Client: The target is the toxin Res from Pseudomonas putida, with this sequence: MILWRISAYADLSGTGGLRVSGRWHQAGRPVVYAATSPPGAMLEVLVHLEIDPEDFPTTMRLLRIELPDTVSQAQLPALQPGWSAQPELTRTLGNRFLDDCSALLLPVPSAIMPSTTNYLFNPRHPQAQSAKIQVEDFTPDSRLF

The starting binder is an antibody Fv: VH: QVQLQESGPGLVKPSETLSLTCTVSGFSVSDSNLHWVRQAPGKGLEWLGVIFPGGYTFYNTPFTSRLTISVDTSKNQFSLKLSSVTAADTAVYYCARDDDGVLDHWGQGTLVTVSS VL: EIVLTQSPDFQSVTPKEKVTITCRASQSVDTSLHWYQQKPDQSPKLLIKHASTLQSGIPSRFSGSGSGTDFTLTINSLEAEDAATYYCQQSDAYPFTFGQGTKLEIK

Modelled complex:
């Protein structure tokens, strides 16, 4: 299976998740947020950018993450409508996944795009060592900003 | 019975390195996020830095060039080194354990005075 | 970095009265906001975790509320032993930050 991430880091250590809370985790846990496509990864990055046009990065890194199809996956419980406005709920669920460390991946719905699945990747899980990364630098089209 | 205890010299000369050790019991230093916090006399609390399980560290911005936090798992200790100290570094230094972002256990604190 | 601004900086209070201390964050910290009490020559003591959860062993006259950017610590029926400095702390992002403190004194 192939997952995608745009990040300043060319690895799956999850150090960004250590420093800053996300929708599905509280700061202090290594975690990697990944998408199923390069456009999906780009969309997730764009909704968090708050920079002037002259400060736009000239180069970004696209990570292609290759995993065996046999890696373990956890499951979320059914979510009620309005879940995307409830960071307490989503953080509790993601924290439990990361702390239990019983699976490598947690499929999660995108809060940005309907009918879209993203993944939490747990760097502490033993199967994390099975991941193969390819890194591509690219210059994003300026019309995205 | 979670306990943390700071130890180290109470007096440090300007330009030298301040070095403190936190000895913990009731948990392993390899299983928790571990912090240093200081308080200058009559002032508020100032967060210095953290060491995570696996040894990754993050330091507060004013200290990134002078601060080192490290772990000794064999002694169940973690330590602080602050280089090139000045009188502004005079403070009570606390070690603390993090539980889900909460500093739930603190050492009793140790006063370090920077003076000639 | 996330700035926490407490109010008031200082308050002189009569025993048995209700005291309210506020903490305002420069950006949302959700419920990742915690309250500590510090008496002179002592280390900080956790009172309230995650905005509203009372720490085990803390008297029920202490309570916390809020989410996002605005938080409140309340002391119902102040006791003489509650004379201390109170700090809020956020854990939504590193660096962790503290409010500047609120000193309570007894009249």
């Amino acid at each position: 299976m192939i997952l995608w991430r745009i990040s300043a880091y060319a690895d799956l250590s999850g150090t960004g998740g250590l420093r800053v809370s996300g929708r599905w985790h509280q700061a202090g846990r290594p975690v990697v947020y990944a998408a199923t496509s390069p456009p999906g990864a780009m969309l997730e990055v764009l909704v968090h950018l708050e920079i002037d046009p002259e400060d736009f990065p000239t180069t970004m890194r696209l990570l292609r993450i290759e995993l065996p199809d046999t890696v373990s996956q956890a499951q979320l419980p059914a979510l009620q409508p309005g879940w995307s406005a409830q960071p307490e709920l989503t953080r509790t669920l993601g924290n439990r996944f990361l702390d239990d460390c019983s699976a490598l991946l947690l499929p999660v719905p995108s809060a940005i795009m309907p009918s879209t699945t993203n993944y939490l990747f747990n760097p502490r899980h033993p199967q994390a060592q099975s991941a193969k990364i390819q890194v591509e630098d690219f210059t994003p089209d300026s019309r995205l900003f | 019975q979670v306990q943390l205890q700071e130890s180290g010299p109470g007096l440090v000369k300007p330009s030298e390195t301040l070095s403190l050790t936190c000895t913990v019991s009731g948990f392993s230093v390899s299983d928790s996020n571990l912090h240093w916090v200081r308080q200058a006399p009559g002032k508020g609390l100032e967060w210095l830095g953290v060491i995570f399980p696996g040894g990754y560290t993050f330091y507060n911005t004013p200290f990134t060039s002078r601060l080192t936090i490290s772990v000794d798992t064999s002694k169940n200790q973690f330590s602080l080194k602050l280089s090139s100290v000045t009188a502004a570094d005079t403070a009570v230094y606390y070690c603390a354990r993090d539980d889900d972002g909460v500093l739930d256990h603190w050492g009793q604190g140790t006063l370090v005075t920077v003076s000639s | 970095e996330i700035v926490l601004t407490q109010s008031p900086d200082f308050q002189s209070v009569t025993p048995k009265e209700k005291v309210t201390i506020t903490c305002r964050a420069s950006q949302s910290v959700d419920t990742s906001l915690h309250w500590y009490q510090q008496k002179p020559d002592q280390s900080p003591k956790l009172l309230i975790k995650h905005a509203s959860t009372l720490q085990s062993g803390i008297p029920s006259r202490f309570s916390g509320s809020g989410s996002g950017t605005d938080f409140t610590l309340t002391i119902n029926s102040l006791e003489a032993e509650d004379a201390a400095t109170y700090y809020c702390q956020q854990s939504d992002a590193y660096p962790f930050t503290f409010g500047q403190g609120t000193k309570l004194e007894i009249k």

What site does it face?

Consultant: The site combines L18 to S21 and Q26 to R29, which are mostly loop, with the helical residues P87, E88, R91 and N95. Target residues carry no prefix, while H: and L: mark the antibody's heavy and light chains, each numbered sequentially. All structures and binding effects here are computed, and none is measured.

Client: The first candidate is L:D30→S, in CDR-L1. How does it fare?

Consultant: Predicted affinity rises, and this becomes the reference, the best design so far and the basis for further mutations. The aspartate lies against P87 and forms a salt bridge with R91, whereas serine only grazes them. Those contacts do not explain the gain. One possibility is that the bridge does not repay the cost of stripping water from the carboxylate.

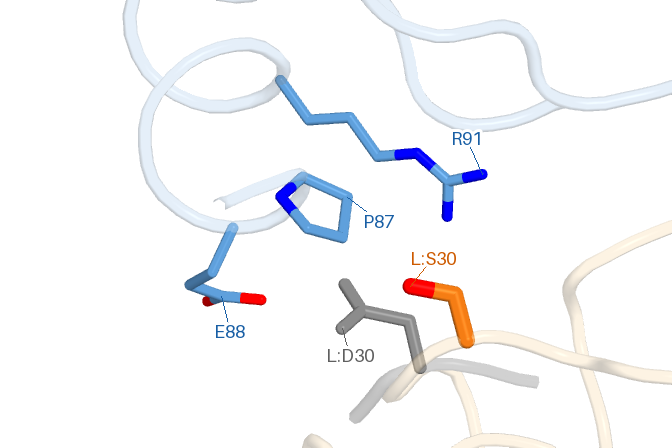
L:D30→S beside P87, E88 and R91, with the old side chain gray, the new one orange and target residues blue. Each close-up shows one of several predicted models, with close polar atoms joined by dashes; some don't hold up in repeat predictions, and the text doesn't count them.

Client: What about L:A93→R, in CDR-L3?

Consultant: The modelled interaction gets slightly stronger, so the arginine joins L:S30 in the reference. Both alanine and arginine rest against V20, and no new salt bridge appears. The longer side chain may cover the valine a little better, but that is an inference.

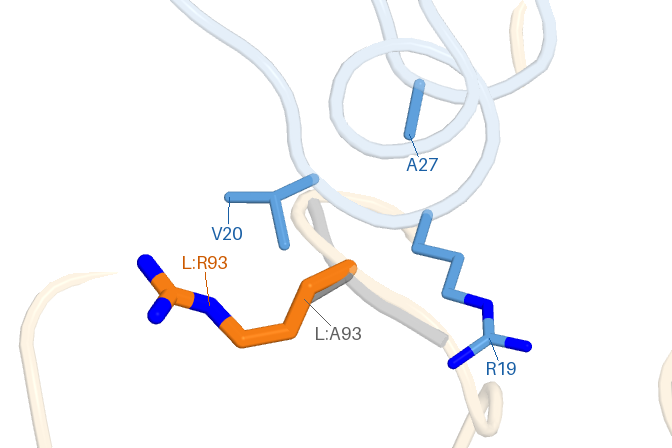
L:A93→R with target residues R19, V20 and A27.

Client: Back in CDR-L1, what does L:S32→Y do?

Consultant: It is predicted to bind far worse, and the serine stays. In the reference, its small hydroxyl hydrogen-bonds to Q26 and R91. With tyrosine, the antibody cannot be placed reliably on the target, so there are no new contacts to trust. The ring is probably too bulky for this polar spot.

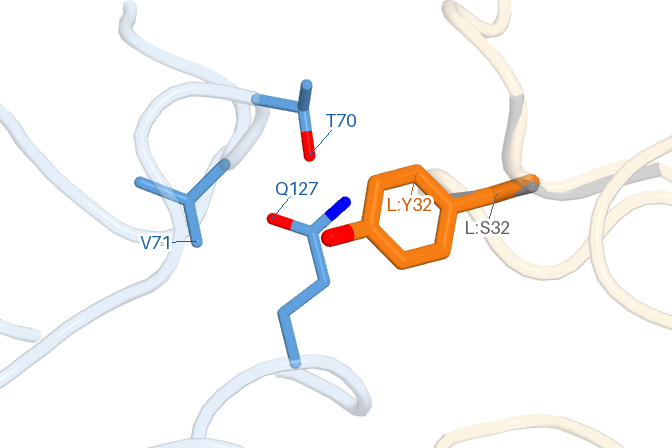
L:S32→Y, with the old binder laid onto the new pose and target residues T70, V71 and Q127 drawn.

Client: And L:R93→S?

Consultant: Predicted affinity falls, so the reference keeps arginine. Serine still touches V20, as arginine and alanine do, which leaves the difference unexplained by contact partners. Arginine comes out ahead of both short residues, suggesting that its length or charge helps.

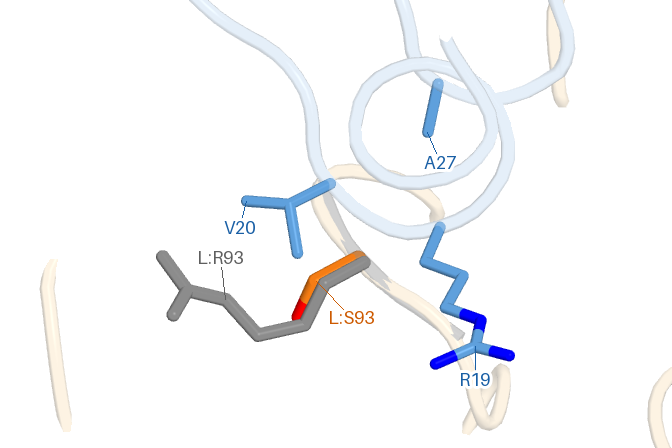
L:R93→S with target residues R19, V20 and A27.

Client: How does L:S32→N compare with the reference?

Consultant: The modelled interaction gets weaker, and the mutation is dropped. Asparagine hydrogen-bonds to Q26 and R91 just as serine does, but its surroundings shift. L:S91 loses its hydrogen bonds to Q26 and gains a backbone hydrogen bond to S21, while L:H50 comes against E88. Together with the tyrosine result, this suggests that extra bulk here disturbs the polar network.

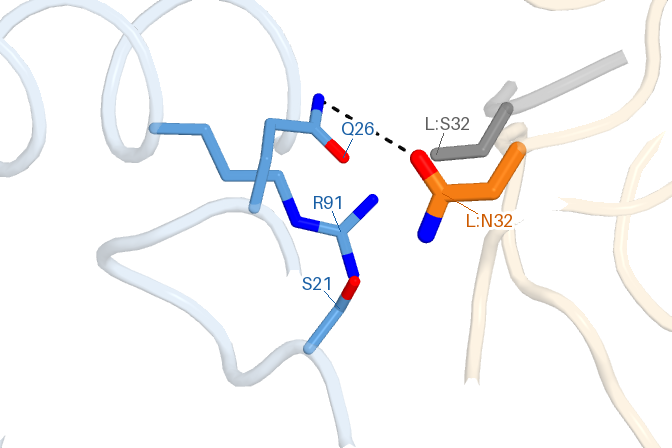
L:S32→N with target residues S21, Q26 and R91.

Client: What happens next door, with L:T31→Y?

Consultant: This candidate is predicted to bind better and becomes the reference, carrying L:S30 and L:R93 along. Threonine only brushes E88, while tyrosine lies against P87, E88 and R91. A broad ring suits a surface made of proline and the carbon stems of charged side chains. That added packing appears to outweigh the loss of a hydrogen bond from L:S91 to Q26.

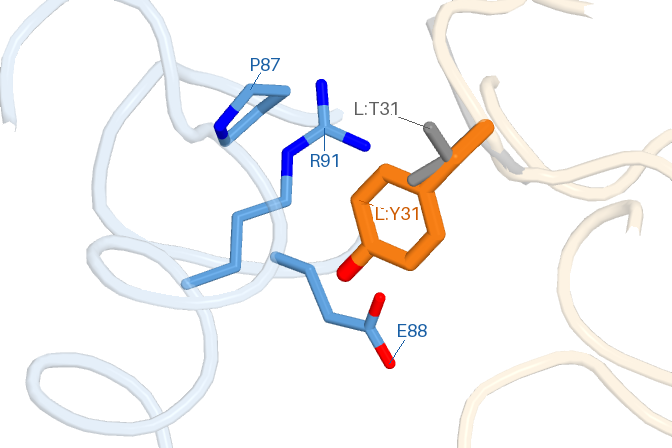
L:T31→Y with target residues P87, E88 and R91.

Client: On the heavy chain, what comes of H:D100→E, in CDR-H3?

Consultant: Predicted affinity falls, so aspartate remains. Either acid forms a salt bridge with R29, but glutamate also sits near the like charge of the target's D99. Elsewhere, H:F52 and H:Y56 lose their packing against L18. The extra methylene may therefore bring both repulsion and a small shift in how the heavy chain sits.

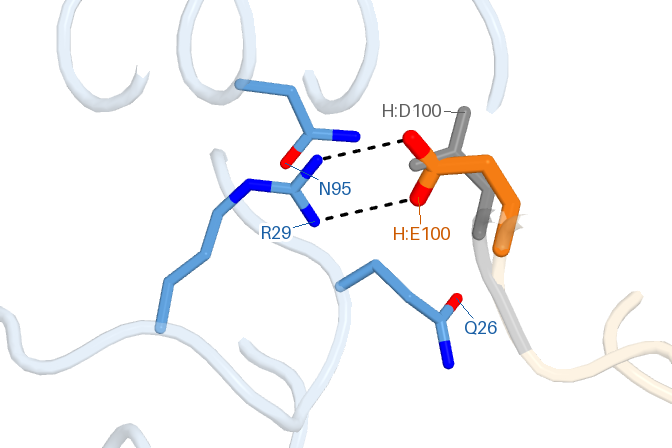
H:D100→E with target residues Q26, R29 and N95.

Client: What is the result for L:D92→K, in CDR-L3?

Consultant: The modelled interaction gets much weaker, and the reference stands. The aspartate residue makes backbone hydrogen bonds with S21 and a salt bridge with R91. The lysine candidate has no dependable bound arrangement. A likely reason is that it puts a positive charge where an acid pairs with the positive R91.

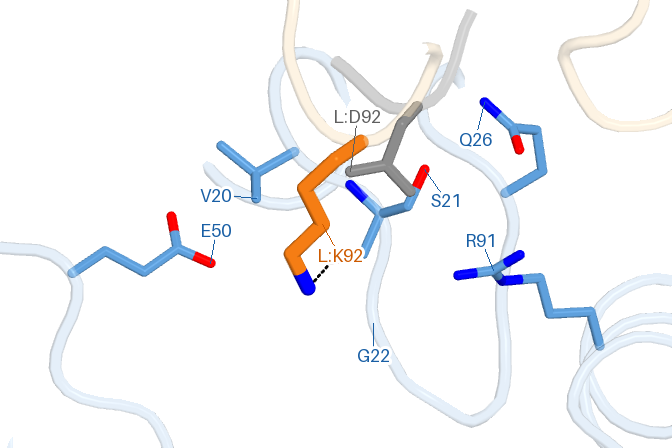
L:D92→K with target residues V20, S21, G22, Q26, E50 and R91.

Client: And L:D92→L at the same position?

Consultant: Predicted affinity falls sharply, so L:D92 is kept. Leucine preserves the backbone bonds with S21 but cannot pair with R91. L:Y31 also comes away from E88 and R91, and L:S32 loses its bond to Q26. New contacts, from L:E1 to E54, L:H50 to E88 and L:R93 to D52, do not compensate. Both replacements point to a need for the carboxylate, perhaps because it holds R91 in place for its neighbours.

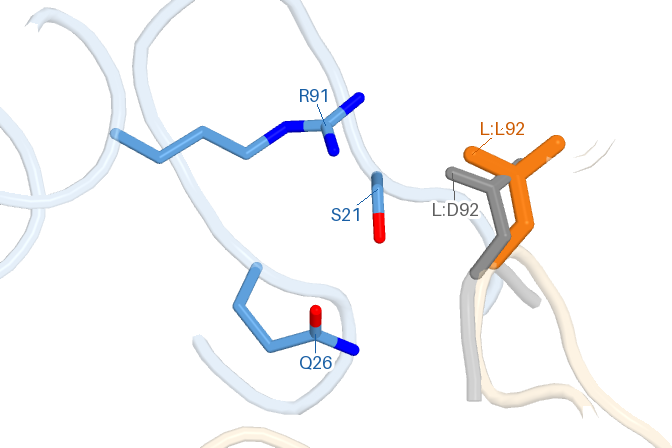
L:D92→L with target residues S21, Q26 and R91.

Client: Further along that loop, how does L:Y94→Q do?

Consultant: It is predicted to bind worse and is set aside. Glutamine retains tyrosine's backbone hydrogen bond and packing with R19, but not the contact with A27, and L:Y31 slips off R91. A hydrogen bond from L:S91 to Q26 and a salt bridge from L:R93 to D52 appear, while H:D100 ends up near the negative D99. The ring seems to span R19 and A27 better than a flexible amide can.

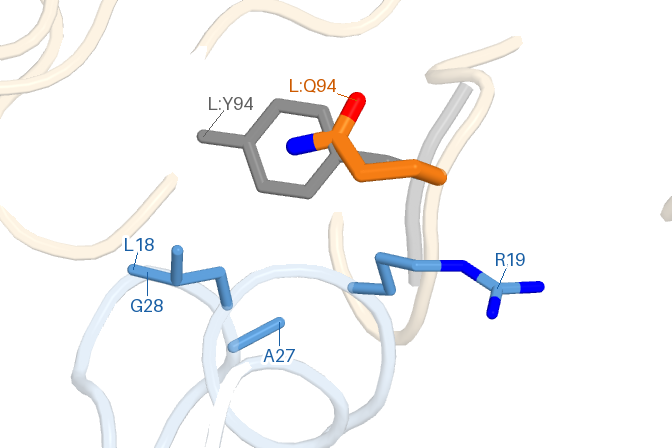
L:Y94→Q with target residues L18, R19, A27 and G28.

Client: What about L:H50→K, in CDR-L2?

Consultant: Predicted affinity is about the same, and the reference keeps histidine. That residue has no consistent contact with the target, and lysine only skims E88, while H:D100 picks up a contact with Q26. The opposite charges of lysine and E88 form no salt bridge, which may be why so little changes.

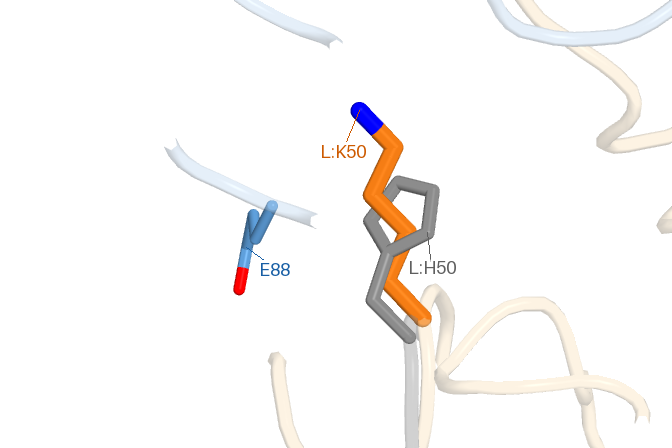
L:H50→K with target residue E88.

Client: Returning to CDR-L1, what follows from L:Y31→L?

Consultant: The candidate is predicted to bind far worse, so tyrosine stays. Leucine still covers P87 and E88 but misses R91. Across the interface, H:F58 loses R19 and H:D100 comes close to D99, although hydrogen bonds form from H:N33 to the G28 backbone and from L:S91 to Q26. Of threonine, leucine and tyrosine, only the last packs against R91, so its reach and flat face probably matter more than hydrophobicity alone.

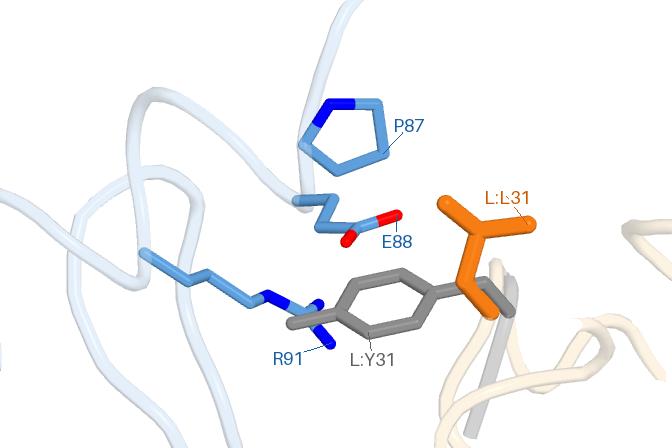
L:Y31→L with target residues P87, E88 and R91.

Client: How does H:N33→T, in CDR-H1, turn out?

Consultant: The modelled interaction gets weaker, and asparagine is retained. It has only a glancing contact with G28, and threonine has no lasting contact at all. L:S91 gains a bond to Q26, but H:D100 again approaches D99. That repulsion may contribute, though such small changes explain the result only partly.

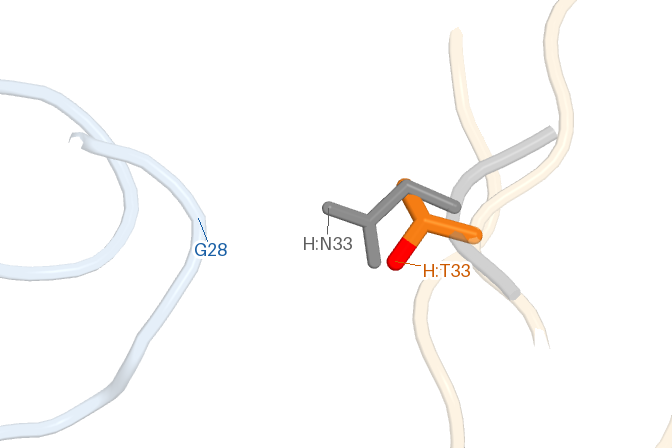
H:N33→T with target residue G28.

Client: In CDR-H2, what does H:F58→Y do?

Consultant: It leaves predicted affinity essentially level, and the reference is unchanged. Both rings rest on R19, and the added hydroxyl finds no hydrogen-bond partner on the target. L:S91 gains its bond to Q26, but that bond also appears in candidates predicted to bind worse, so it is a poor guide.

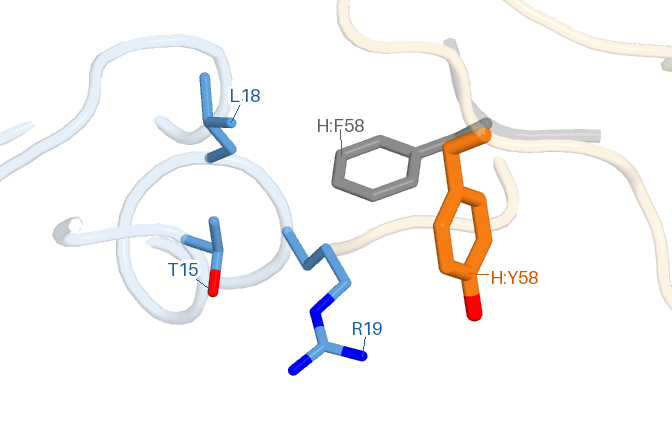
H:F58→Y with target residues T15, L18 and R19.

Client: And H:F52→Q, in the same loop?

Consultant: Predicted affinity falls steeply, and phenylalanine stays. Its ring sits against L18 and G28, whereas glutamine leaves the antibody's placement uncertain. A leucine and a glycine offer a largely nonpolar surface that a ring can approach closely, and a polar amide is presumably a poor substitute.

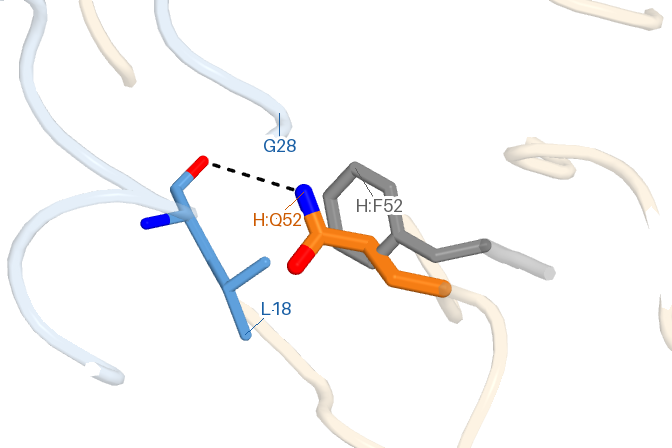
H:F52→Q with target residues L18 and G28.

Client: Which design comes out best overall?

Consultant: The one combining L:D30→S, L:T31→Y and L:A93→R, with the heavy chain unchanged. It is predicted to bind far better than the starting design, and its interface is modelled with confidence. Its sequence is: VH: QVQLQESGPGLVKPSETLSLTCTVSGFSVSDSNLHWVRQAPGKGLEWLGVIFPGGYTFYNTPFTSRLTISVDTSKNQFSLKLSSVTAADTAVYYCARDDDGVLDHWGQGTLVTVSS VL: EIVLTQSPDFQSVTPKEKVTITCRASQSVSYSLHWYQQKPDQSPKLLIKHASTLQSGIPSRFSGSGSGTDFTLTINSLEAEDAATYYCQQSDRYPFTFGQGTKLEIK

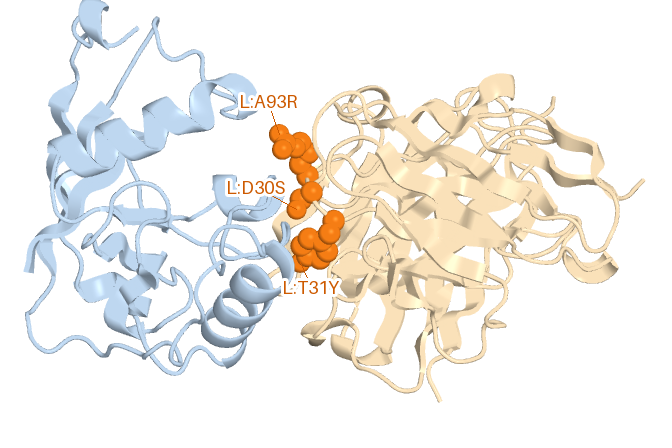
The whole final complex, with the target pale blue, the binder pale orange and the side chains that differ from the start as orange spheres.

Client: So what does this target want from a binder?

Consultant: The predictions favor surrounding R91 with an acid at L:92, a tyrosine at L:31 that also covers P87 and E88, and a small serine at L:32 that also bonds to Q26. They prefer serine to aspartate at L:30, and arginine beside V20 at L:93, though only narrowly over alanine.

On the stretch from L18 to R29, they favor aromatic rings: H:F52 against L18 and G28, L:Y94 across R19 and A27, and either phenylalanine or tyrosine at H:58 against R19. H:Y56 also touches L18, though no candidate tests it. CDR-L3 adds backbone hydrogen bonds to R19 and S21, the short acid H:D100 pairs with R29, and asparagine is preferred to threonine at H:33.

The changes they disfavor are bulk at L:32, a positive or nonpolar residue at L:92, a longer acid at H:100, leucine at L:31, and glutamine in place of the ring at H:52 or L:94.